User: A glutamate, set in a helix between a threonine and a methionine, marks a site on the target, acylphosphatase. The minibinder facing it has 81 residues.

Target: MGESVFHPFATRQAQPYAGSDMERRQVTFQGSVQGVGFRATARTIARGHPVTGWVRNQPDRSVLLEVQGEKSAVDAYLADLRTEMGRLVRAEHAIPSRIDPDEAGFEIRY

Starting binder: MSELERFLKEAGIDAFSYFAKERMEEGEKDITPSRLRRAYRIRVEAVKEDDDYNEEQKRAMIEMLRYILRYFLRELRRRRR

Predicted starting complex, target first:
């Protein structure tokens, strides 16, 4: 028997917009954000959210983070991170970034 | 600022202290022992995974986090009396 038989999800392939609203944000965090476990905390929190991305210290003492997933997942992740970091973050600036469809996991970059 | 507050900031522990203090100062119900323990666990795991610190430093940081957790758990119990 071939596998050409459609599956419930395959027969609904004409709805790519419902499963293709992935987004990516590049977020710069400023404040007392280096030397405080920010990167490791960001990775730890990411394990509880359906997102991928990375986080890195910047030479100007800011932290740069990219995160991708469905909008609601990215929103929930960033809200959780803000809650845990609190007033250590004095400013947060986000811009859209290009989706990386092959990305897996959430990494600390150096 | 107090010497303790300066030390906690320099040791990277201020985020947990700030989280707990802010929630308790708002005087509202949703700060619970389980919420404090969750915030503590997140930060302990972050310390364990942070390659910027050696094992002696990690141990010291985790001990400070535990001290702070115990302090705020005691404050919660006092407020609920």

What can be known about the pair?

Expert: All structures and binding outcomes here are computed, not measured. The starting binder has no reliably predicted position on the target. Each trial modifies the template, the best design so far, and is compared with it.

User: What do R38Y and I42N do in the binder's third helix?

Expert: The variant scores below the template. It gives up a positive charge and a hydrophobic side chain, but neither design docks convincingly, so contacts cannot explain the drop.

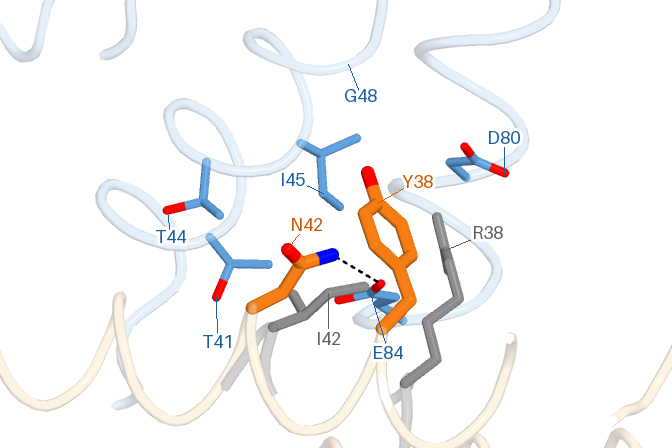
Substitutions I42N and R38Y near target T44, I45, D80 and E84, with old side chains gray, new ones orange and target residues blue. Dashes in these pictures mark polar contacts in a single prediction; the text goes by what most predictions agree on, which may be fewer bonds.

User: And D14E with E22K, in the second helix?

Expert: The pair scores about level with the template. Lengthening one acid and reversing another's charge leaves the placement uncertain.

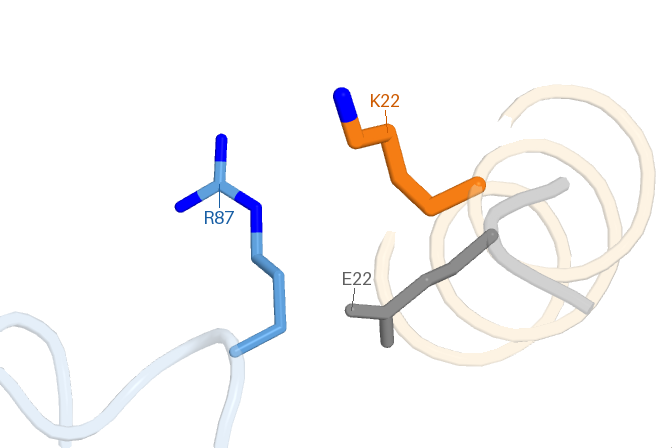
E22K beside target R87.

User: What about A15R and R43H?

Expert: A weaker binder is expected. The second helix gains an arginine and the third loses one, with no dependable interface to show why it matters.

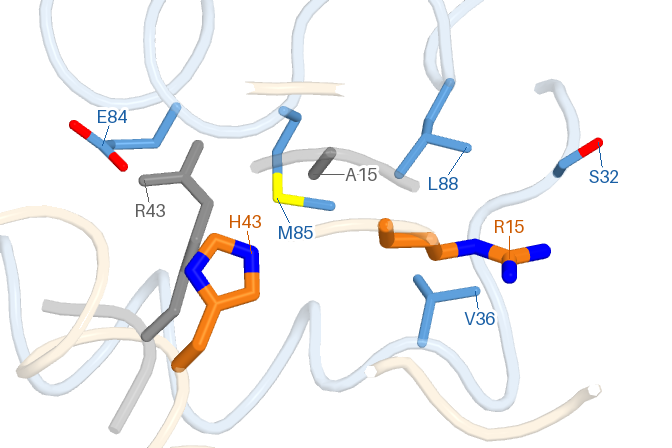
A15R and R43H with target V36, E84, M85 and L88.

User: Suppose R43H comes with A11K, in the first helix?

Expert: Predicted binding hardly changes, and the docking stays unresolved. The template is still the starting sequence.

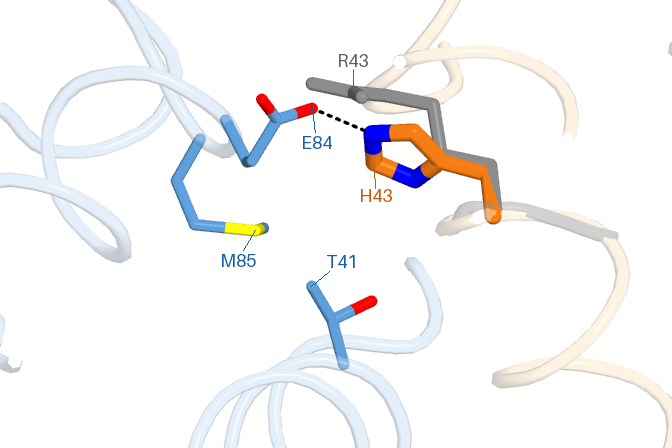
R43H near target T41, E84 and M85.

User: How do E45I and V47T fare, in the third helix?

Expert: This design scores far above the template and replaces it. The binder now settles into a definite position, its I45 resting against target T44, while its T47 makes no lasting contact. Isoleucine plausibly suits the threonine's methyl group better than a charged glutamate does, though neither substitution is tested alone.

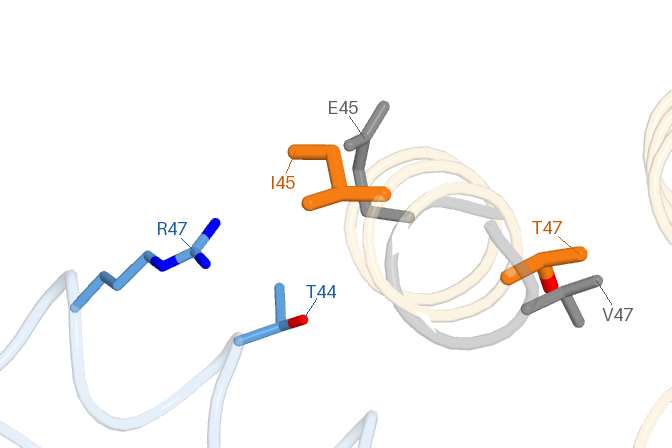
E45I and V47T with target T44 and R47.

User: What follows from R23S and R43E?

Expert: The variant is expected to be a much weaker binder. In the template, binder R23 hydrogen-bonds to the backbone of target T83. Binder R43 lies against target E84, forming a salt bridge and a hydrogen bond to its backbone. The variant has no clear placement, perhaps because serine is too short and glutamate repels E84.

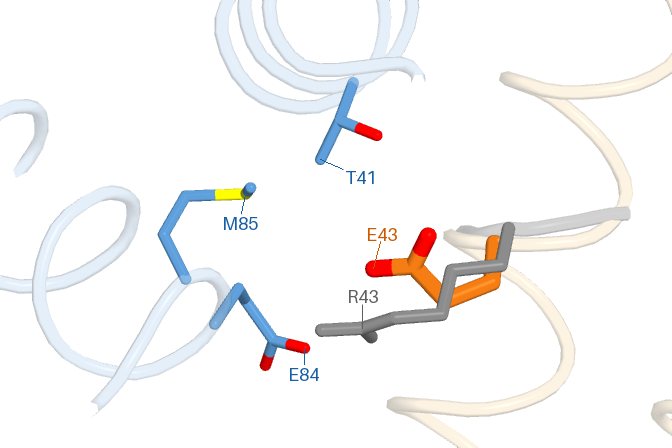
R43E, laid onto the template's pose, near target T41, E84 and M85.

User: And E10K, R43Y and E49K together?

Expert: They score far below the template, and the docking becomes uncertain. Binder E10 only grazes target G35 and V36, but binder E49 has a salt bridge with target R47 and a backbone hydrogen bond to target R43. Lysine there would face like charges, while tyrosine cannot reproduce the salt bridge to target E84. Either could contribute.

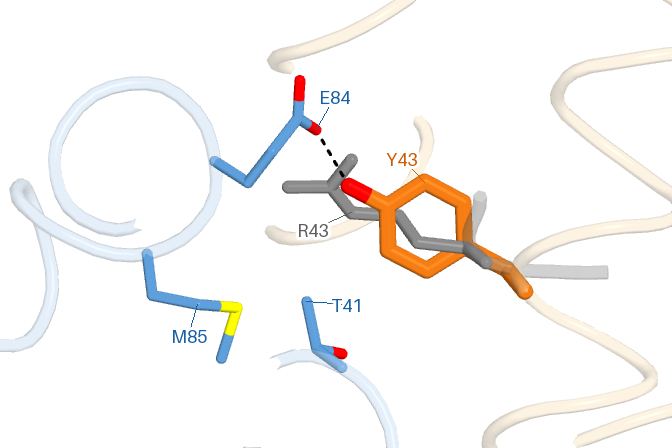
R43Y near target T41, E84 and M85.

User: What about A11S with I42A?

Expert: Much weaker binding is expected, with no settled pose. Binder A11 merely brushes target G35 and V36, whereas binder I42 nestles against target T44, I45 and E84. Shrinking it probably leaves a gap, although the serine's part is unknown.

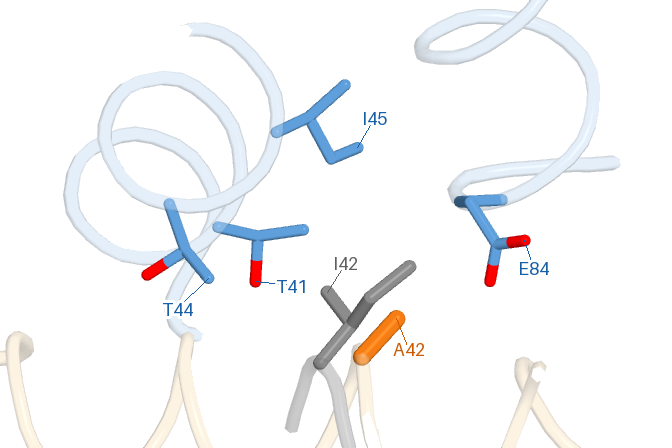
I42A, laid onto the template's pose, with target T41, T44, I45 and E84.

User: How about F19Y and R43L?

Expert: This pair falls far below the template and loses its defined position. Binder F19, on the second helix, leans on target T83 and E84, where an added hydroxyl may fit poorly. Leucine at binder position 43 offers E84 no polar partner.

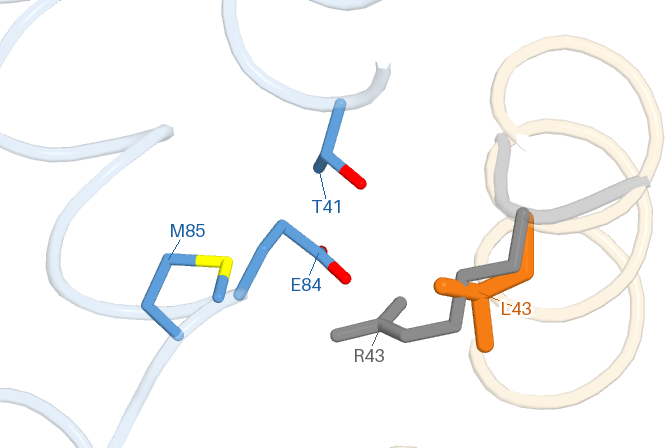
R43L, laid onto the template's pose, near target T41, E84 and M85.

User: And R23L with R43N?

Expert: The design is expected to be a far weaker binder, again without a reliable pose. Leucine's side chain cannot hydrogen-bond to target T83, and asparagine may be too short to replace arginine against target E84.

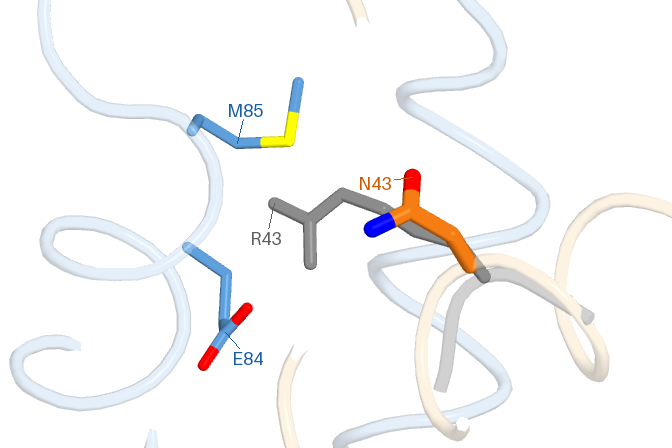
R43N, laid onto the template's pose, beside target E84 and M85.

User: What happens with F19A, A39S and R43H?

Expert: The trio scores above the template and is carried forward. Binder position 39, formerly just skimming target E84, now hydrogen-bonds to it through serine. Binder H43 lacks the old salt bridge but still hydrogen-bonds to E84 and lies against it, while binder A19 only grazes target T83 and E84.

Elsewhere, binder A46 meets target T41, binder I42 leaves target T44, and binder R35 and R38 lose their salt bridges to E84. Well-placed neutral donors seem able to serve this glutamate, though no single substitution can take the credit.

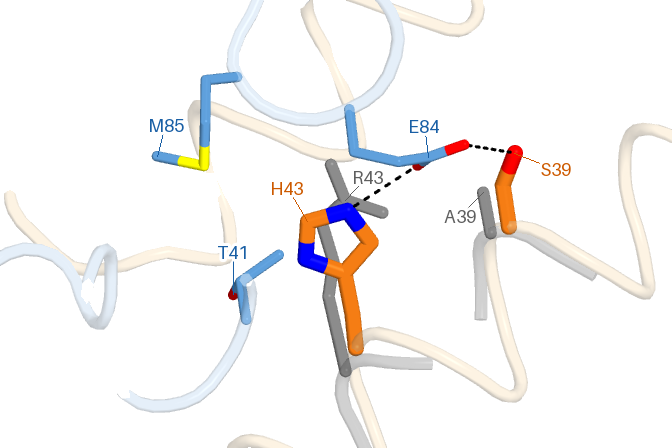
R43H and A39S with target T41, E84 and M85.

User: What of E10L, A15E and S39N?

Expert: They score far below the template, leaving no trustworthy pose. Binder E10 has no persistent contact, but A15 sits against target M85 and S39 hydrogen-bonds to target E84. Larger replacements may crowd both spots.

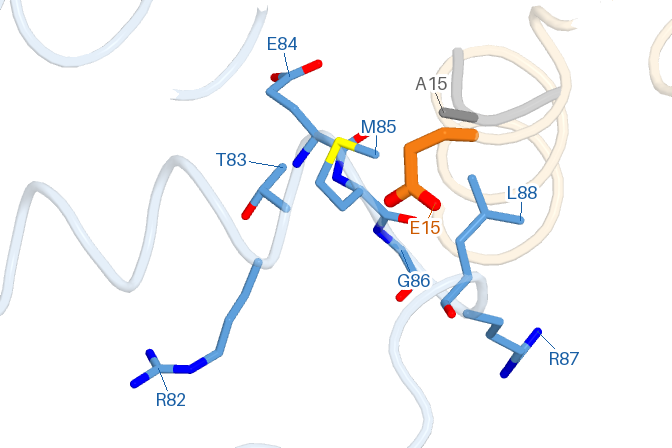
A15E, laid onto the template's pose, near target E84, M85, R87 and L88.

User: And F72K in the fourth helix, with R81Q at the tail?

Expert: The result is expected to be a stronger binder and becomes the template. Neither position holds a contact before or after, so any effect is presumably indirect. The pose shifts: binder A19 now packs against target V36 and L88, and binder E22 against L88. Binder Y18 comes away from target R87, and binder H43 stops packing against target E84.

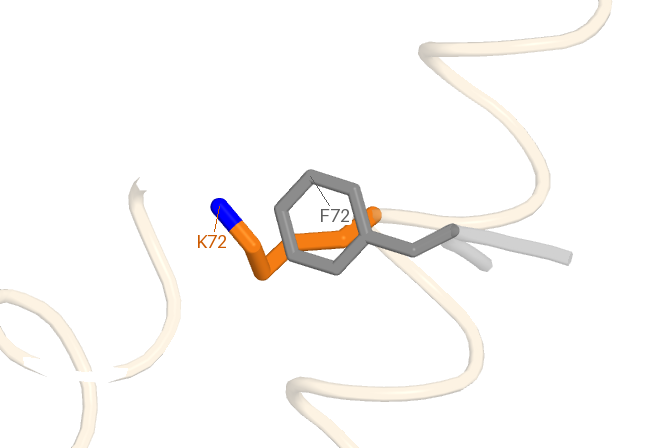
F72K, with no target residue near enough to draw.

User: What do A15R and Y53W do?

Expert: They score below the template. In a binder loop, tryptophan presses on target V36 and G37, which tyrosine only brushed along with G35. Binder position 15 loses its faint touch on G35 and V36, and binder E49 gains a salt bridge with target R43. The added contacts do not account for the decline.

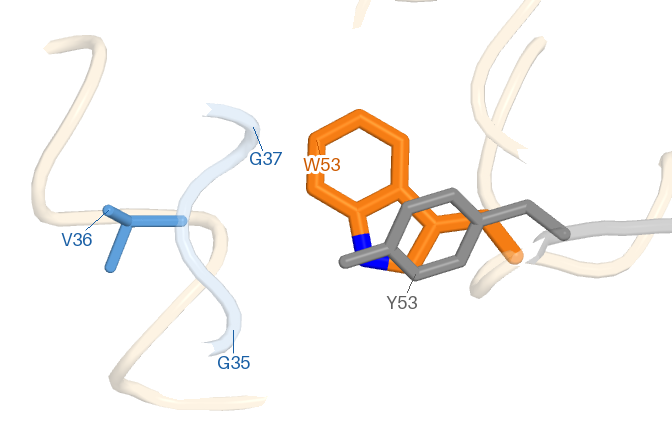
Y53W beside target G35, V36 and G37.

User: How about A11P and M61E?

Expert: A much weaker binder is expected. Neither position has steady target contact in either design, and binder H43 even regains its packing on target E84. The cause may be internal, with proline disrupting the first helix or a new charge unsettling the fourth.

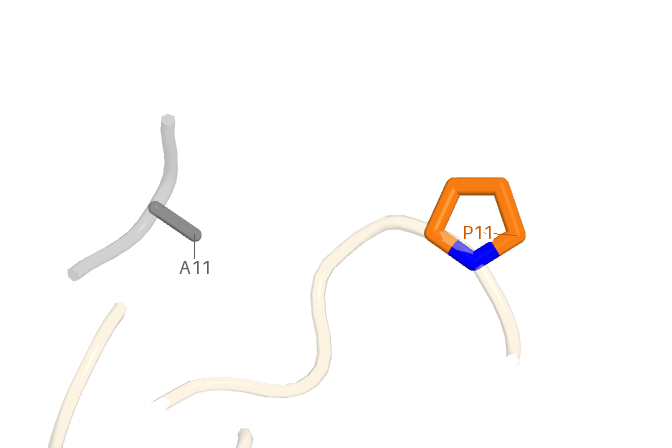
A11P, with the old binder laid onto the new pose and no target residue near enough to draw.

User: And Y18Q, Y53W and L76V?

Expert: This combination scores below the template. Binder positions 18 and 76 have no stable contact before or after, and W53 grazes only target G35, where tyrosine also reached V36 and G37. Binder H43 gains packing on target E84, and binder E49 a salt bridge with target R43. However, binder A19 loses target V36 and binder E22 loses target L88, which may outweigh those gains.

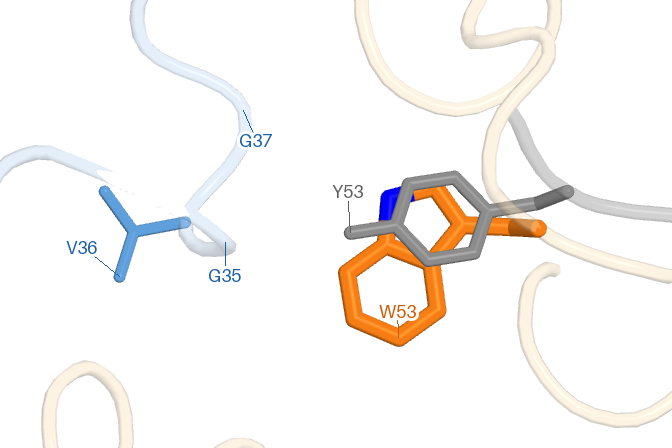
Y53W near target G35, V36 and G37.

User: Which design is best overall?

Expert: The one carrying E45I, V47T, F19A, A39S, R43H, F72K and R81Q. It scores far above the start and has a confidently predicted interface.

Final binder: MSELERFLKEAGIDAFSYAAKERMEEGEKDITPSRLRRSYRIHVIATKEDDDYNEEQKRAMIEMLRYILRYKLRELRRRRQ

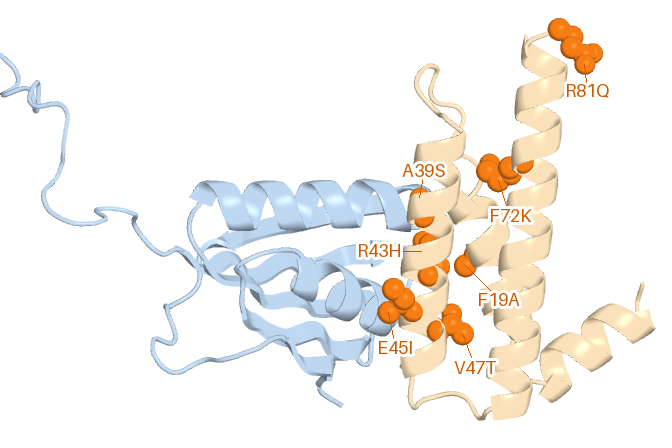
The final complex, with the target pale blue, the binder pale orange and side chains that differ from the start as orange spheres.

User: So what does this target want from a binder?

Expert: The predictions favor surrounding target E84 with polar partners. In the final model, binder S39 and H43 hydrogen-bond to it, and R35 and R38 again form salt bridges with it, R38 also reaching target D80.

They favor nonpolar packing alongside: binder I42 on target I45 and E84, binder I45 on target T44, and small A46 on target A40 and T41. From the second helix, binder F16 and A19 cover target V36, while A19 and E22 meet target L88. Acids suit the target's arginines, with binder E22 pairing with R87, E49 with R47 and D52 with R39.

They disfavor designs that shrink binder I42, reverse E49, put a large charged residue at 15, tryptophan at 53 or proline in the first helix, or place glutamate, tyrosine, leucine or asparagine at 43. Each of these comes with other substitutions, so the individual warnings remain inferences.